Designing a nanobody against a putative PIN family toxin

A largely helical protein surface that mixes hydrocarbon side chains, charged groups and exposed backbone sets a binder a chemical problem: how to cover the oily parts without leaving polar groups short of partners. The target here is the putative toxin component, PIN family, of a toxin-antitoxin system from unclassified Candidatus Kentron, possibly a single domain of it. All structures and outcomes below are computed, and none is measured.

Target sequence: MNEPYRAVIDTNVLVAGLYSASGASHQILQWVEQGEIVPFLSTTLLFEYEELLRRKQNSLLLTDREIDDVLDGFCSLAETRNIHFLWRPQLSDPKDDHVLELAVAASVADIITHNVKDFSRASSFGVRVIRPAELLLTLRKLRRDTPRSSIPSGELPWVH

Starting nanobody: QVQLVESGGGLVQPGGSLRLSCAASGSTSGIMLWGWYRQAPGEQRESVASMRILLPPKYADSVKGRFTISRDNAKNTVALQMNSLKPEDTAVYYCHAAISLGGEAVDYWGQGTQVTVSS

Predicted starting complex, target first:
């Protein structure tokens, strides 16, 4: 596997990874930063990221400017997709429909989330739902077995 | 639980360069913030540079453009490249790391390394 891993990262993984450095979510964010994971974004997911980061600002120890920098950095590392249609709702919690729709529209097989139960119908669309710890174990094994430096480095918007 | 060891300090002429390094050992997987601080005699310890995941590095105004913080994840080290050094940069430089424990940060400090900029 020489290509970067492509996935939709649910908001709870972003927040958990910024909250503590001692978990799988943090290591997944490190791999996003290093270009080993290419995240996919929609406008809706980006708005959800912003809303939750600002709500949890004090517990995350982030200033308003730092929240903007995280969002800008994620945008610069991500591939974006427009979602032009669809009937809603498809999930039992319709506020998660947009995450599944993004994974389908981007033709990515994986949603990374702590809350797998919210995506129980994802398999009907050929989309796998995986927890950060399971993904970490899988990707660490692949990186040890096939180490390559062919992955392009992403640039963050403040790196000039 | 975390031990930090600085190296690379020394005596240098004005305009010269030094590279400080800080090696971390122990339970280092939880480090969320790396930083460098300095303290001149009779002064308070001040932040020089810091970095956190998905954020740009931060620098004190007095060192912007001259100092660069960087991290080597494979070696659990953080470095401070110091260029165009001035006599006012003379200080003991301390490595700093912070770990989040249930939403509460715990700070670790190295023993410090002396940097002296003198003709």
């Amino acid at each position: 596997m020489n290509e970067p891993y492509r996935a939709v990262i649910d908001t709870n993984v972003l927040v958990a990874g910024l909250y503590s450095a001692s978990g799988a979510s943090h290591q997944i964010l490190q791999w996003v930063e290093q270009g080993e994971i290419v995240p996919f974004l929609s406008t809706t997911l980006l708005f959800e990221y912003e809303e939750l980061l600002r709500r949890k600002q004090n517990s995350l120890l982030l200033t308003d400017r730092e929240i903007d920098d995280v969002l800008d950095g994620f945008c610069s590392l991500a591939e974006t997709r427009n979602i032009h249609f669809l009937w809603r709702p498809q999930l039992s919690d319709p506020k998660d429909d947009h995450v599944l729709e993004l994974a389908v529209a981007a033709s990515v097989a994986d949603i990374i989330t702590h809350n797998v139960k919210d995506f129980s119908r994802a398999s009907s669309f050929g989309v796998r739902v995986i927890r950060p710890a399971e993904l970490l174990l899988t990707l660490r094994k692949l990186r040890r077995d096939t180490p390559r430096s062919s992955i392009p480095s992403g640039e963050l918007p403040w790196v000039h | 639980q975390v031990q930090l060891v600085e190296s690379g300090g020394g005596l240098v002429q004005p305009g010269g360069s030094l590279r400080l390094s800080c090696a971390a050992s122990g339970s280092t997987s939880g480090i969320m913030l790396w930083g460098w601080y300095r303290q001149a005699p009779g002064e308070q310890r001040e932040s020089v540079a810091s970095m956190r995941i998905l954020l740009p590095p931060k620098y004190a105004d007095s060192v912007k453009g001259r100092f660069t913080i960087s991290r080597d994840n494979a070696k659990n080290t953080v470095a401070l490249q110091m260029n165009s050094l001035k006599p006012e940069d003379t200080a003991v430089y301390y490595c700093h790391a912070a770990i989040s424990l249930g939403g509460e940060a715990v700070d670790y400090w190295g023993q410090g390394t002396q940097v002296t900029v003198s003709s």

Numbering is sequential along each chain and follows no antibody scheme. Each round edits the working design, the best so far, and is compared with it. Edited residues always belong to the binder, whose variable loops are CDR1, CDR2 and CDR3.

What does S100T+L101Y do in CDR3?

Result: The pair is computed to be favorable and enters the working design. Binder S100 hydrogen-bonded to the backbone of target Y19, whereas T100 rests against target L61. L101 had no stable contact, and Y101 grazes target Y19 and S20. Binder G103 trades its hydrogen bond to target Y19 for a backbone-to-backbone bond with target S59. Threonine's extra methyl may suit the leucine, but neither edit can be credited alone.

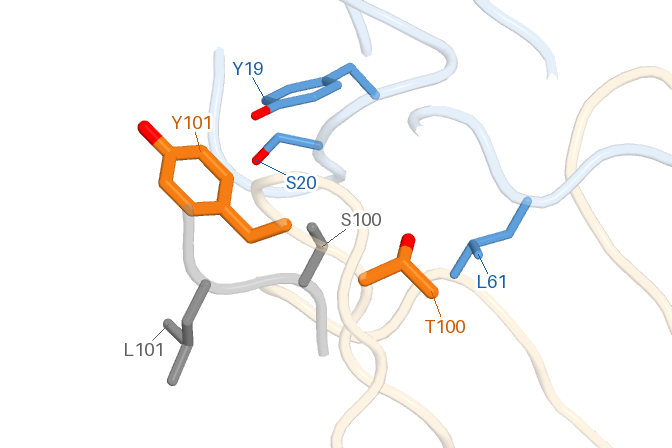
S100T+L101Y beside target Y19, S20 and L61, with old side chains gray, new ones orange and target residues blue. Each close-up shows one of several predicted models, with close polar atoms joined by dashes; some don't hold up in repeat predictions, and the text doesn't count them.

How does S29T+I53Y, spanning CDR1 and CDR2, fare?

Result: It is far inferior by the score and is dropped. Binder S29 brushed target A21 and S22, while I53 lay against helical target residues H26, L29 and Q30. The edited nanobody cannot be placed reliably. Tyrosine may be too bulky for that helix face, though either edit could be responsible.

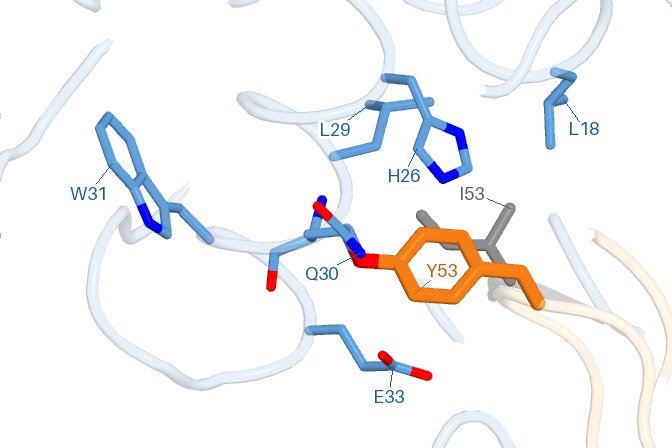
I53Y with target H26, L29, Q30 and E33.

What about I53L in CDR2?

Result: The edit is predicted to be harmless but no improvement, so I53 stays. Leucine keeps the contacts with target H26, L29 and Q30 and adds E33, while binder R52 loses its hydrogen bond to the backbone of target L18. Side chains of the same size and oiliness seem interchangeable here.

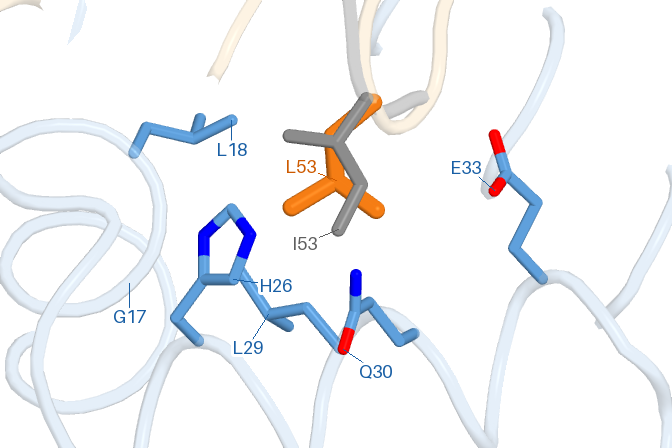
I53L with target H26, L29, Q30 and E33.

What follows from P57T in CDR2?

Result: This edit is predicted to be helpful and is carried forward. Neither residue holds a stable target contact in this comparison, so contacts do not explain the gain. Removing proline's ring frees the backbone, which might let the loop settle better.

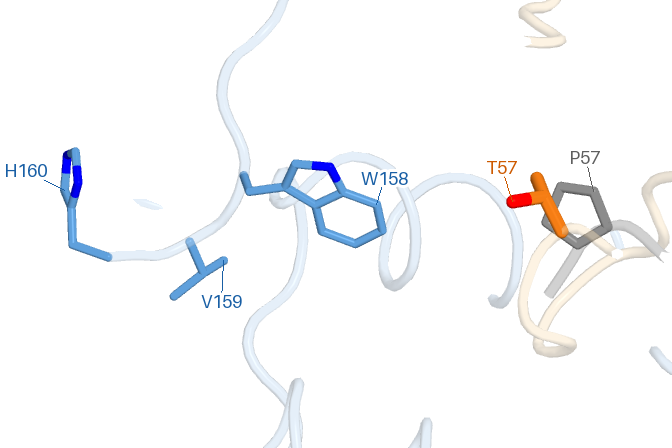
P57T with target W158, V159 and H160.

How does the design respond to L55A in CDR2?

Result: The change is computed to be strongly unfavorable, and L55 stays. Leucine touched target E66 and V70; alanine touches D69 and V70, and the nanobody shifts. Binder R52 gives up its hydrogen bonds to the backbone of target L60 and L61 for a salt bridge with target E66. Binder K58 switches from target E66 to D69 and comes near the like charge of target R65. Leucine's bulk probably helps hold the loop in register, and the new salt bridges do not make up for its loss.

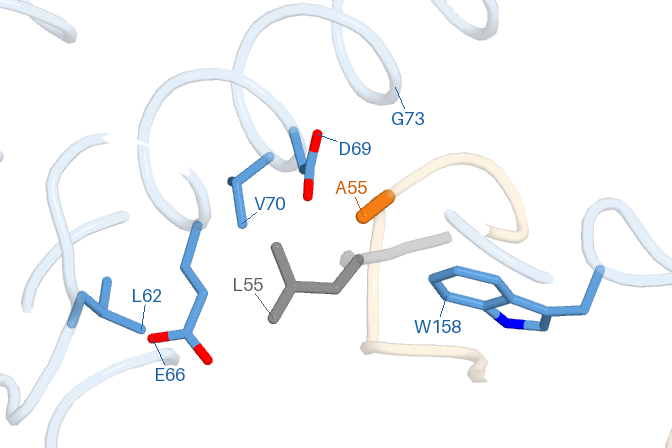
L55A with target L62, E66, D69 and V70.

What happens with L54F in CDR2?

Result: By the score it is much inferior, and it is discarded. Binder L54 nestled against target L29 and F74, with its backbone hydrogen-bonded to target E33. With phenylalanine, no dependable binding arrangement emerges. The patch is hydrophobic, but may lack room for a rigid ring.

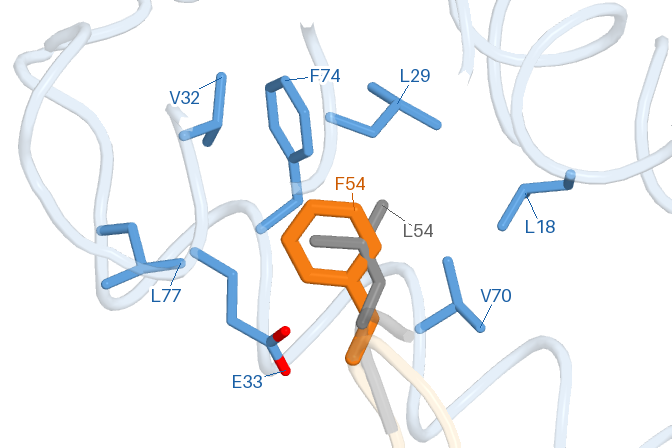
L54F with target L29, E33, V70 and F74.

How does L55Y in CDR2 compare?

Result: It is predicted to be very harmful and is not kept. Leucine sat against target E66 and V70, while the tyrosine variant has no trustworthy placement. Taken with alanine, this suggests that the position needs an intermediate size.

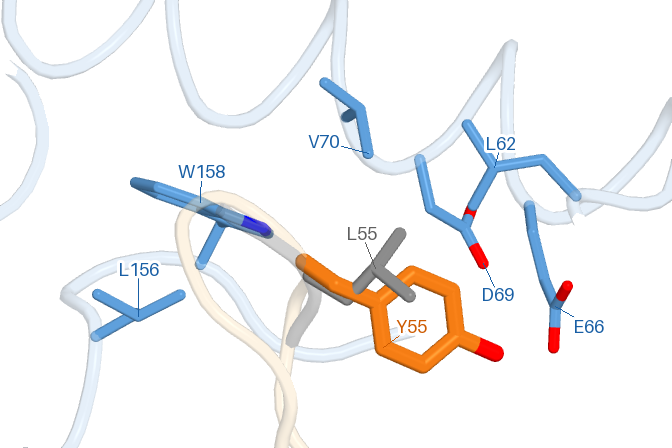
L55Y with target L62, E66, D69 and V70.

What is the effect of R52Y in CDR2?

Result: The computed effect is strongly unfavorable, so R52 remains. Arginine hydrogen-bonded to the backbone of target L60 and L61 and lay along L62. With tyrosine, the nanobody's position becomes uncertain. A long, flexible side chain tipped with several hydrogen-bond donors suits exposed backbone carbonyls, and tyrosine probably cannot reproduce that geometry.

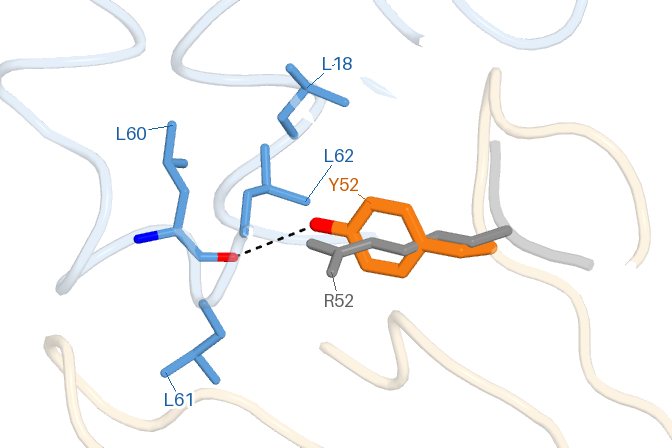
R52Y with target L18, L60, L61 and L62.

What does I53L in CDR2 do now that T57 is present?

Result: It is again level by the score, and I53 is retained. Leucine adds target E33 to H26, L29 and Q30. Binder M32 also gains contact with target L18, and binder L54 with target E33. Extra contacts evidently need not improve a design.

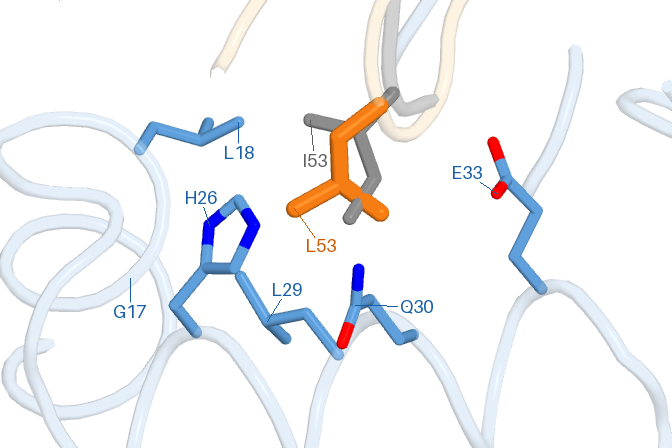
I53L with target L18, H26, L29, Q30 and E33.

And L55I in CDR2?

Result: Isoleucine is superior by the score and joins the working design. It keeps leucine's contact with target E66 but loses V70, while binder M32 gains target L18 and binder L54 gains target E33. Those same gains brought no benefit in the previous round, so they are an incomplete explanation. Isoleucine may preserve the size that alanine and tyrosine miss, while branching near the backbone steadies the loop.

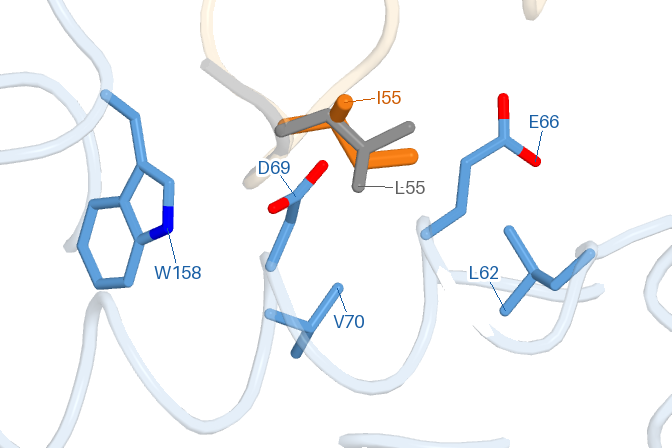
L55I with target E66, D69 and V70.

Where does K58N+E104W, in CDR2 and CDR3, leave the design?

Result: The pair is computed to be about neutral and is not adopted. Binder K58 formed a salt bridge with target E66, whereas N58 has no lasting contact. W104, like E104, only skims target L61. Binder Y101 and G102 lose their contact and backbone hydrogen bond, respectively, with target Y19. The salt bridge may be dispensable, unless the two edits offset each other.

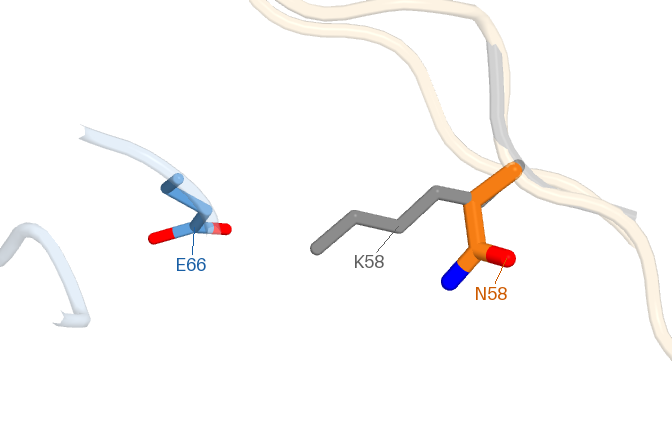
K58N with target E66.

What comes of A105S in CDR3?

Result: It is predicted to be harmless, with no gain, and A105 stays. Both residues make only glancing contact with target L61, so the added hydroxyl apparently has little to do.

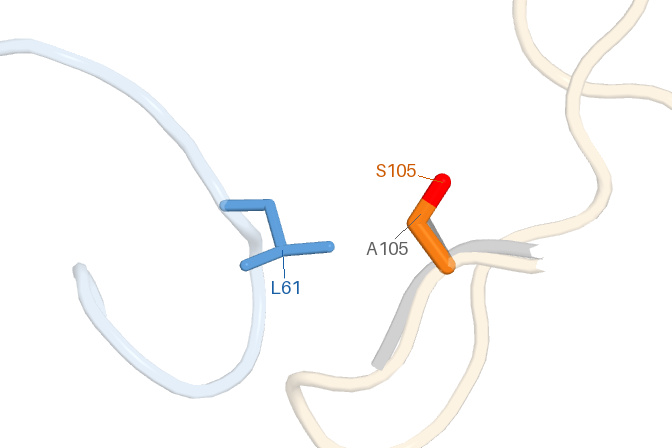
A105S with target L61.

How does M32Q+L54M, across CDR1 and CDR2, perform?

Result: The combination is computed to be highly unfavorable and is set aside. Binder M32 covered target L18, S20, A21 and H26; Q32 instead touches target Y19 and hydrogen-bonds to its backbone. M54 keeps leucine's contacts with target L29, F74 and W158 and its backbone bonds to E33 and W158, but trades side-chain contact with E33 for V32 and V70. The backbone of binder S29 gains bonds to target S20 and S22, while CDR3 loses its links to target S59 and, through Y101 and G102, to Y19. Polar glutamine may be unsettling CDR3, but the edits cannot be separated.

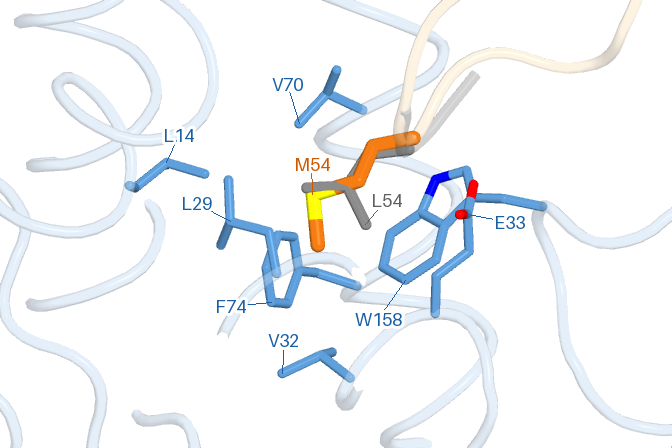
L54M with target L29, V32, E33, V70, F74 and W158.

What does G30L do in CDR1?

Result: The score is essentially unchanged, and G30 is kept. Glycine grazed target A21 and S22, and leucine leans more fully on S22. A small polar residue probably offers leucine little hydrophobic reward.

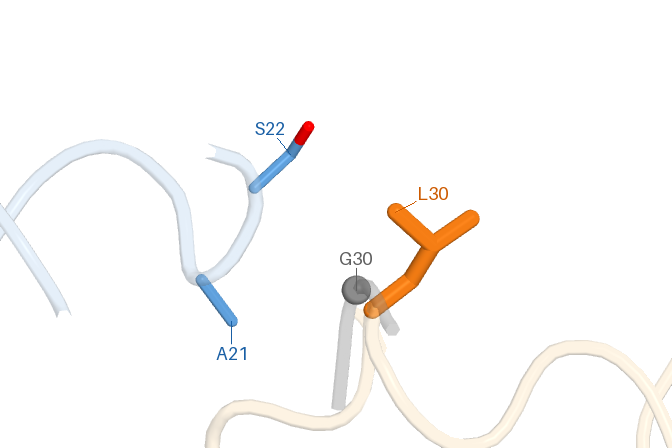
G30L with target A21 and S22.

How does M32F fare in CDR1?

Result: It is predicted to be harmful and is rejected. Phenylalanine leaves methionine's place against target L18, S20, A21 and H26 and meets target L61. Binder T100 moves from target L61 to Y19, while binder Y101 and G102 lose their hold on Y19. New contacts from binder I55 to target V70 and binder K58 to target E66 do not compensate. Like glutamine, the ring leaves the patch, suggesting a need for both flexibility and hydrophobicity.

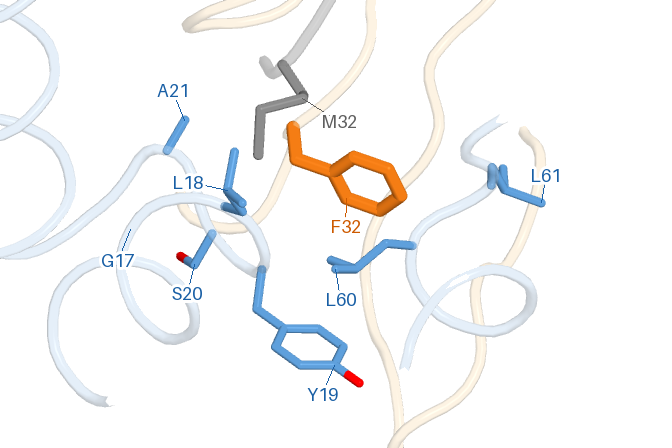
M32F with target L18, Y19, S20, A21 and L61.

What is the outcome of S29F in CDR1?

Result: The variant is far inferior by the score, so S29 stays. Serine brushed target A21 and S22, and phenylalanine brushes only S22. Binder Y101 loses target Y19, and binder G103 loses its backbone bond to target S59. The ring gains little and may disturb the neighboring loops indirectly.

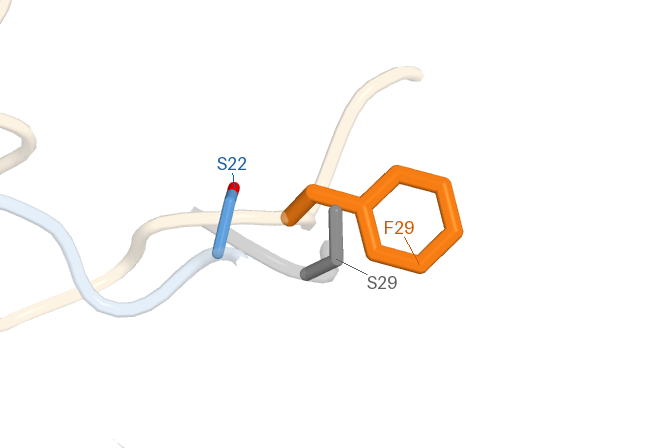
S29F with target S22.

How does I53W in CDR2 turn out?

Result: Tryptophan is computed to be strongly unfavorable and is left out. Isoleucine fitted against target H26, L29, Q30 and E33, whereas this variant finds no reliable placement. Together with the tolerated leucine and the tyrosine-containing pair, this suggests that the helix face accepts compact aliphatic groups better than aromatic rings.

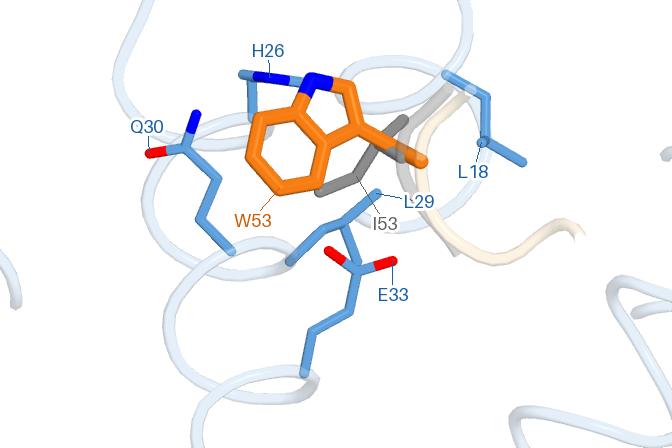
I53W with target H26, L29, Q30 and E33.

The best design overall carries L55I+P57T+S100T+L101Y. It is far superior to the start by the score, and its interface is predicted with confidence. In this model, binder T57 touches target H160 and binder P56 touches target D69.

Final nanobody: QVQLVESGGGLVQPGGSLRLSCAASGSTSGIMLWGWYRQAPGEQRESVASMRILIPTKYADSVKGRFTISRDNAKNTVALQMNSLKPEDTAVYYCHAAITYGGEAVDYWGQGTQVTVSS

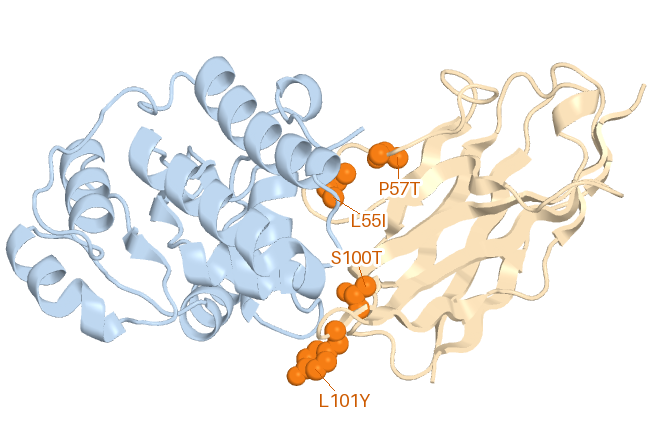
The whole final complex, with the target pale blue, the binder pale orange and side chains that differ from the start as orange spheres.

The predictions favor an interface centered on CDR2. Binder position 52 suits arginine, which bonds to the backbone of target L60 and L61. Positions 53 to 55 suit medium-sized aliphatic side chains: isoleucine or leucine at 53 against the helix bearing target H26 and Q30, leucine at 54 against target L29, F74 and W158, and isoleucine at 55 beside target E66. Threonine is preferred to proline at 57.

Around that core, the predictions favor flexible, nonpolar methionine at binder position 32 against target L18 and A21. They also favor the T100 and Y101 pair in a CDR3 that reaches target L61, Y19 and S59. The edits tried at binder positions 30, 58, 104 and 105 make little computed difference. The changes to avoid are aromatic rings at 29, 32 and 52 to 55, and shrinking 55 to alanine.